The target is 4-hydroxy-4-methyl-2-oxoglutarate aldolase from unclassified Betaproteobacteria, and the sequence shown may be one domain of it. Its site consists mostly of loops, which mix aromatic and charged side chains. The binder is a helical miniprotein of 78 residues.

Target sequence: MKYTADICDSNEKLIDAGDIRILSPVFRPFAKKQHMSGQILTVKAFEDNSLVRSSLEQQGEGRVLVVDGGASNRCALFGGALGKLAEKNDWLGVIIYGCVRDSHEIIQCNIGVWAIGTNPRKSKKMGFGEVGEAIDIRGTRIYNNEFCIADDDGILISSVDINKLI

Starting binder: MSKEDDGLSPEERRERNEEAFSKLEFVFDNNKDELDDDELDIALLFADWLLDKYGKNPKQRKRIEELKKKIEEEKRKR

Every structure and change in binding described here is computed, not measured. Each step edits the binder and is compared with the reference, the best design so far.

## Step 1

What does D38E + F46L do to the starting design?

Prediction: The modelled interaction gets much weaker, and the variant has no reliable placement. Both positions lie in helix 2. In the reference, Asp38 forms a salt bridge with target Arg74, while binder Phe46 rests against target Phe46, Phe128 and Gly129. Leucine may cover that aromatic surface poorly, though the longer acid could also contribute.

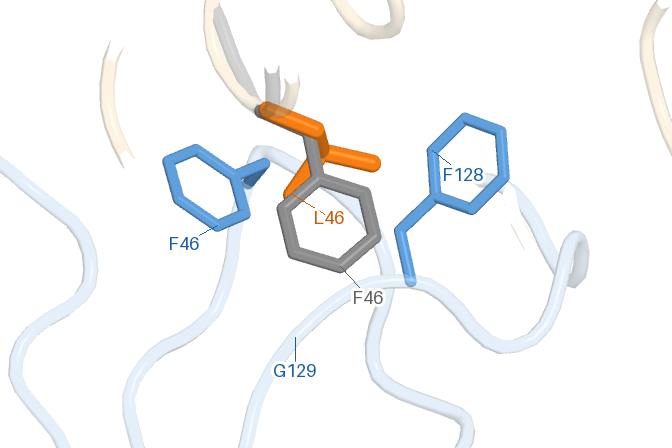
F46L is overlaid on the reference pose near target Phe46, Phe128 and Gly129, with the old side chain gray, the new one orange and target residues blue. Only one of the repeated predictions is pictured each time, with dashes for its possible hydrogen bonds; the text goes by what most predictions agree on, which may be fewer bonds.

## Step 2

How does L8F + W49Y fare?

Prediction: This pair is expected to reduce affinity sharply, leaving the binding mode uncertain. Loop residue Leu8 only grazes target Glu133, whereas Trp49 in helix 2 spreads across target Lys44, Phe46, Glu130 and Glu133. Losing the broad indole ring is the likelier cause.

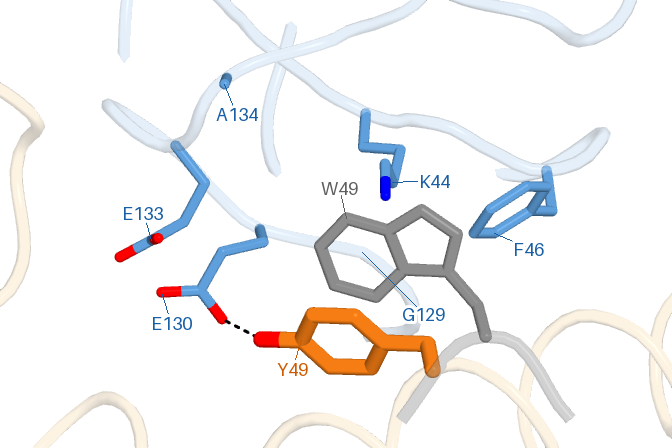
W49Y is shown with target Lys44, Phe46, Glu130 and Glu133.

## Step 3

What follows from M1Q + V27M?

Prediction: Predicted binding is reduced, and no dependable pose emerges. Terminal Met1 hardly reaches target Ser159, but Val27 in helix 1 sits against target Phe128. A long, flexible methionine may fit there less well than compact valine.

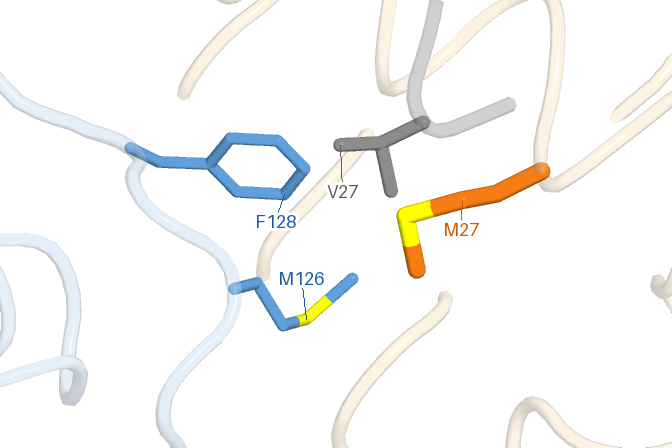
V27M is shown beside target Met126 and Phe128.

## Step 4

What is the effect of L45I + W49F?

Prediction: The modelled interaction weakens greatly, with no trustworthy placement. Leu45 in helix 2 touches target Phe46, next to the broad patch covered by binder Trp49. Two smaller aromatics at position 49 have now accompanied large losses, suggesting that tryptophan matters, although neither is tested alone.

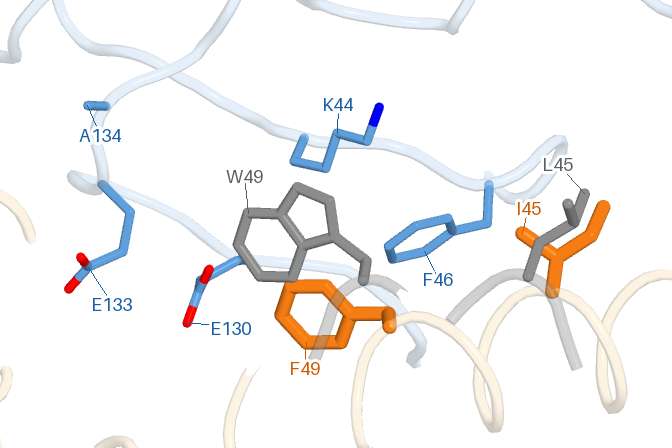
W49F and L45I are shown near target Lys44, Phe46, Glu130 and Glu133.

## Step 5

How does K3P + N17S compare?

Prediction: Predicted binding is improved. Loop residue Lys3 brushes target Tyr143, and Pro3 makes no consistent contact here. Position 17 in helix 1 has no stable contact before or after, and binder Glu39 loses its salt bridge to target Lys124. The contacts do not explain the gain. Both edits enter the reference.

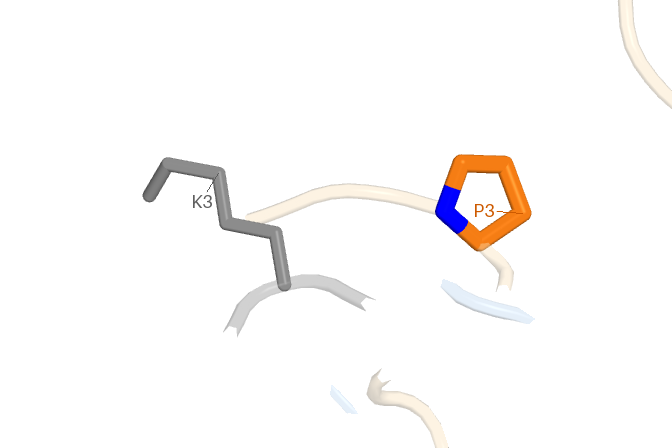
K3P is shown with the old binder overlaid on the new pose and no target residue close enough to draw.

## Step 6

What happens with R16K + F21I, both in helix 1?

Prediction: The modelled interaction gets stronger. Arg16 hydrogen-bonds to the backbone of target Gly132 and pairs with target Glu133. Lys16 keeps that salt bridge, also lies against Glu133, and bonds to the target Val131 backbone instead. Position 21 stays off the interface, while binder Glu39 regains its bridge to target Lys124. Lysine may fit this acidic loop more closely. Both edits are carried forward.

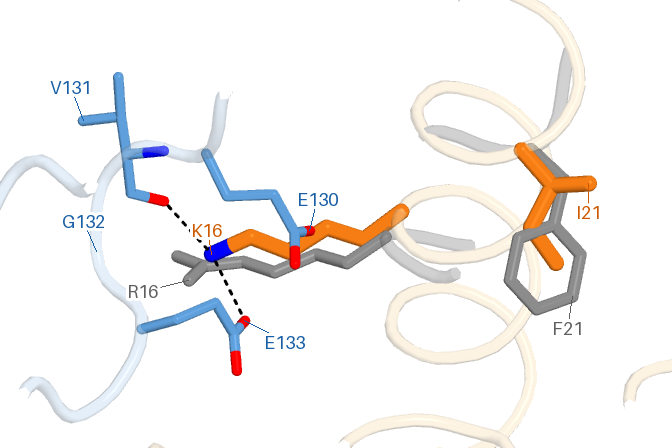
R16K and F21I are shown with target Glu130, Val131, Gly132 and Glu133.

## Step 7

Where does L45A + L67E lead?

Prediction: These edits are expected to enhance affinity. Ala45 still touches target Phe46, and position 67 in helix 3 remains clear of the target. Binder Leu35 now meets target Met126, although binder Ile42 leaves target Phe46 and Phe128, and the Glu39 bridge disappears again. Helix-friendly alanine may let helix 2 settle differently, but the credit cannot be divided. This becomes the reference.

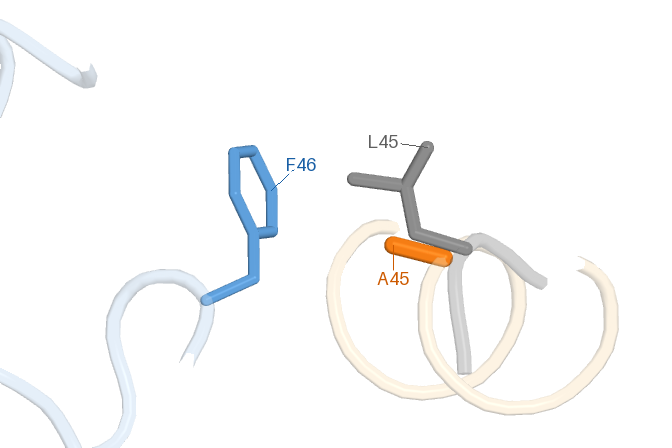
L45A is shown against target Phe46.

## Step 8

What does A43W + L50K do?

Prediction: Predicted binding falls steeply, and the complex has no convincing arrangement. In helix 2 of the reference, Ala43 lies against target Phe128 and Leu50 skims target Glu130. Tryptophan may crowd a space suited to a methyl group, while lysine could disturb the binder's own packing.

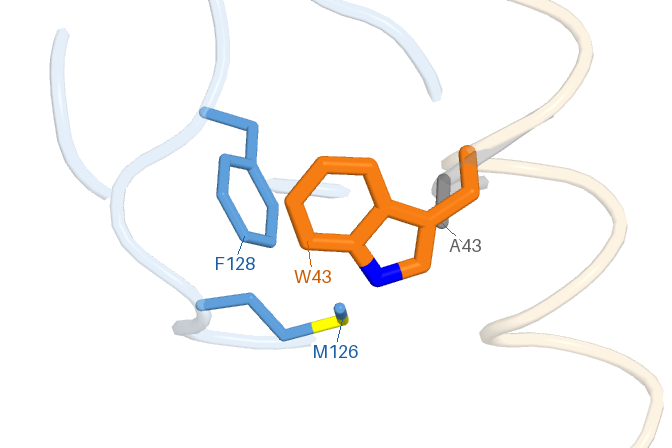
A43W is shown near target Met126 and Phe128.

## Step 9

How does K53R + Y54K fare in helix 2?

Prediction: Predicted binding is essentially unchanged. Lys53 pairs with target Glu133 and bonds to the target Ala134 backbone, but sits near the like charge of target Arg141. Arg53 pairs with target Glu130 instead, still touching Glu133. Lys54 gives up tyrosine's hydrogen bond and packing with Glu130, and binder Ala20 loses contact there too. The new bridge may offset these losses. The reference stays.

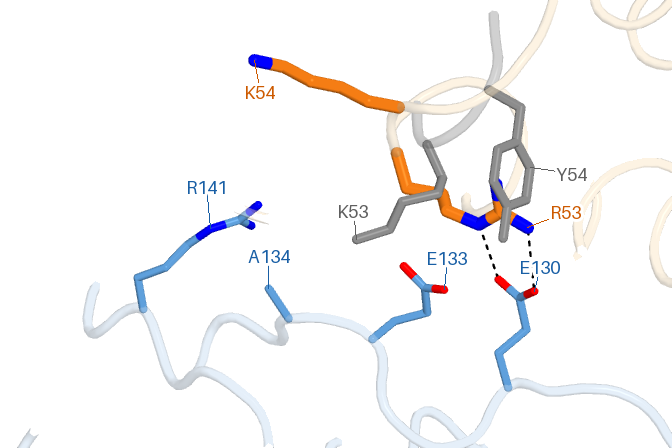
K53R and Y54K are shown with target Glu130, Glu133, Ala134 and Arg141.

## Step 10

What comes of E4I + I42T?

Prediction: The modelled interaction gets weaker. In the opening loop, Ile4 trades an unfavorable approach to target Glu133 for contact with target Tyr143. In helix 2, Ile42 touches target Glu47, Lys124 and Met126, but Thr42 keeps only Met126. Binder Leu35 and Lys53 also lose packing. Reduced nonpolar coverage probably outweighs a new bridge from binder Asp41 to target Arg74.

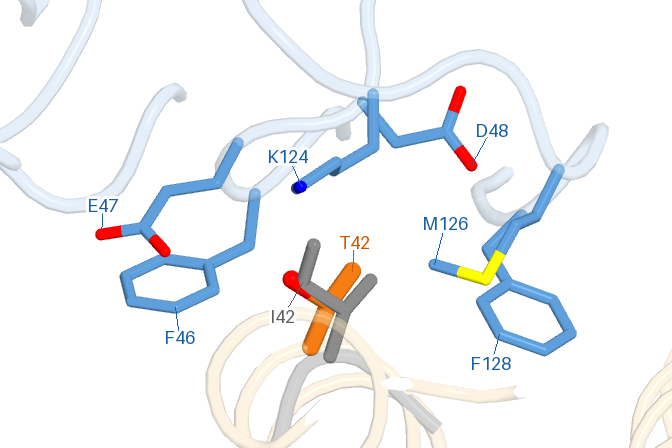
I42T is shown among target Glu47, Lys124, Met126 and Phe128.

## Step 11

What is the result of S22R + Y54F?

Prediction: A large drop in affinity is expected. Position 22 in helix 1 makes no lasting target contact in either form. Phe54, lacking the hydroxyl, loses both the hydrogen bond and the packing with target Glu130. Binder Trp49 goes from bonding with Glu130 to merely touching it, and Ala20 loses contact. Unlike step 9, no new salt bridge to Glu130 appears, which may explain the difference, though Arg22 could contribute.

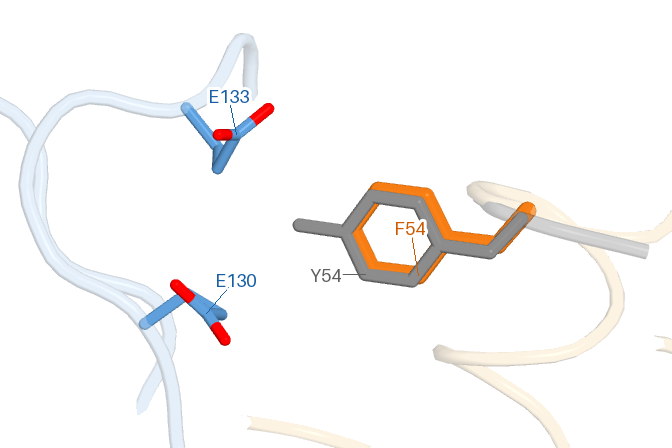
Y54F is shown beside target Glu130 and Glu133.

## Step 12

How does E4W + E39S compare?

Prediction: The modelled interaction holds about steady, so neither edit is kept. Trp4 rests on target Tyr143 and removes the acid near target Glu133. In helix 2, Ser39 retains glutamate's contact with target Met126 but not with Lys124. The effects may cancel, or both may be small.

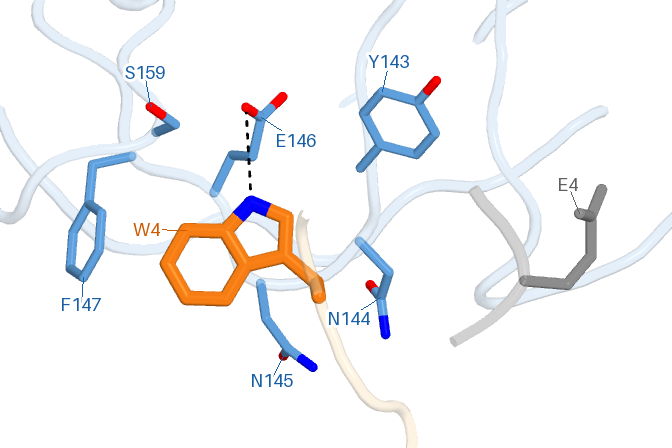
E4W is shown near target Tyr143 and its neighbors, with the old binder overlaid on the new pose.

## Step 13

What does R13D + K16R do in helix 1?

Prediction: Predicted binding is reduced. Asp13 loses arginine's salt bridge to target Glu133. Arg16 keeps its own bridge but lacks lysine's packing and its bond to the target Val131 backbone. Binder Lys53 also lets go of target Ala134. Together with step 6, this suggests that the loop favors positive charge, with lysine at position 16.

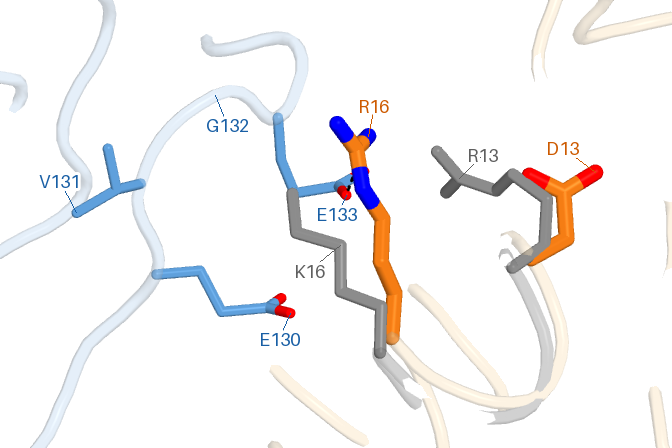
K16R and R13D are shown with target Val131, Gly132 and Glu133.

## Step 14

What follows from L24E + E39L?

Prediction: The modelled interaction gets far weaker, and the pose is unresolved. In the reference, Leu24 in helix 1 contacts target Phe128, while Glu39 lies along target Lys124 and Met126. Pressing a charge against the aromatic ring is the likelier problem, since position 39 appears to tolerate serine, but Leu39 cannot be cleared.

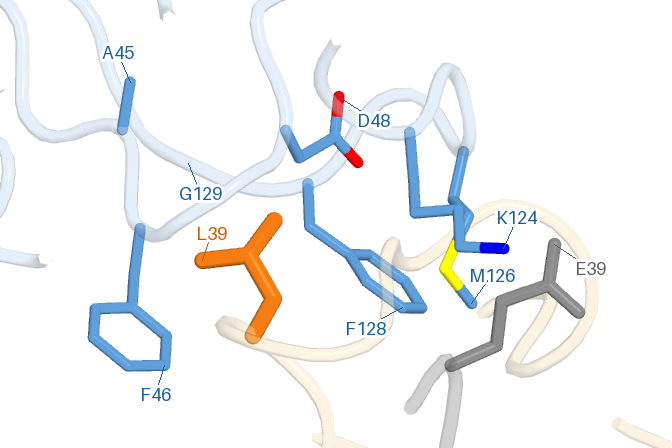
E39L is overlaid on the reference pose near target Lys124, Met126 and Phe128.

## Step 15

How does V27R + F46Y fare?

Prediction: This pair is expected to reduce affinity greatly. Arg27 keeps valine's contact with target Phe128 and adds packing and a backbone hydrogen bond at target Met126. Tyr46 stays on target Phe128 and Gly129 and bonds to target Glu130. However, binder Lys16 loses its backbone bond and packing, and Ala20 leaves Glu130. The added polar groups may displace helix 1 and be costly to bury.

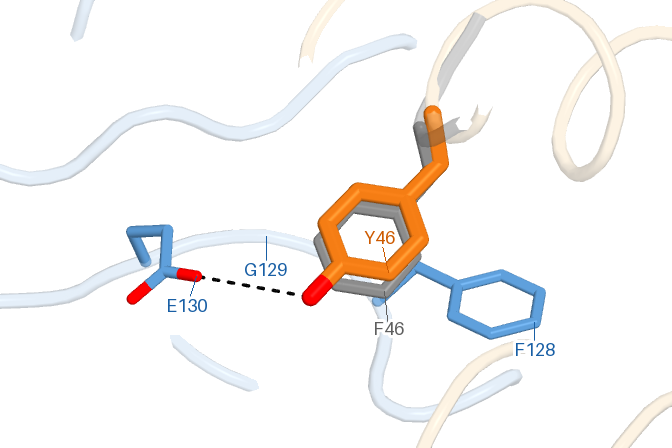
F46Y is shown with target Phe128, Gly129 and Glu130.

## What the target wants

The best design is the reference from step 7, carrying K3P + R16K + N17S + F21I + L45A + L67E. Its modelled interface is confident, and its predicted binding is much stronger than at the start.

Final binder: MSPEDDGLSPEERREKSEEAISKLEFVFDNNKDELDDDELDIALAFADWLLDKYGKNPKQRKRIEEEKKKIEEEKRKR

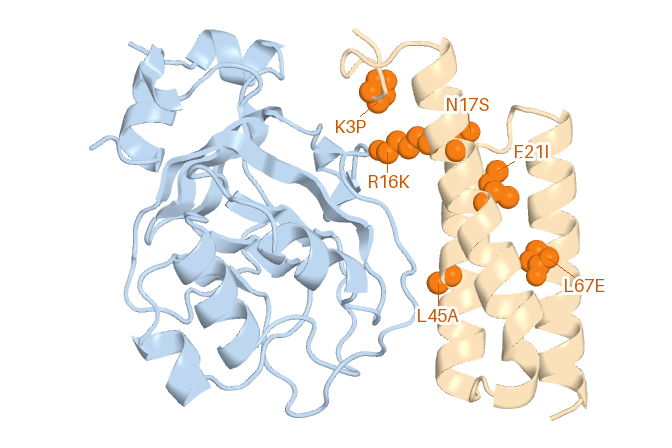
The final complex shows the target in pale blue, the binder in pale orange and side chains that differ from the start as orange spheres.

Because all edits come in pairs, preferences at single positions are inferences. Around target Phe128, the predictions favor nonpolar side chains of fitted size: binder Leu24, Val27, Ala43 and Phe46. Binder Ile42 covers target Glu47, Lys124 and Met126, while alanine suffices at position 45 against target Phe46.

Along the acidic loop, they favor binder Arg13, Lys16 and a basic residue at 53 near target Glu133, with Trp49 and Tyr54 donating hydrogen bonds to target Glu130. At the other edge, binder Asp36 and Asp38 complement target Lys124 and Arg74.

The predictions argue against adding charge or bulk around target Phe128, shrinking binder Ile42, Phe46 or Trp49, placing an acid at position 13, and removing partners of target Glu130 without replacement.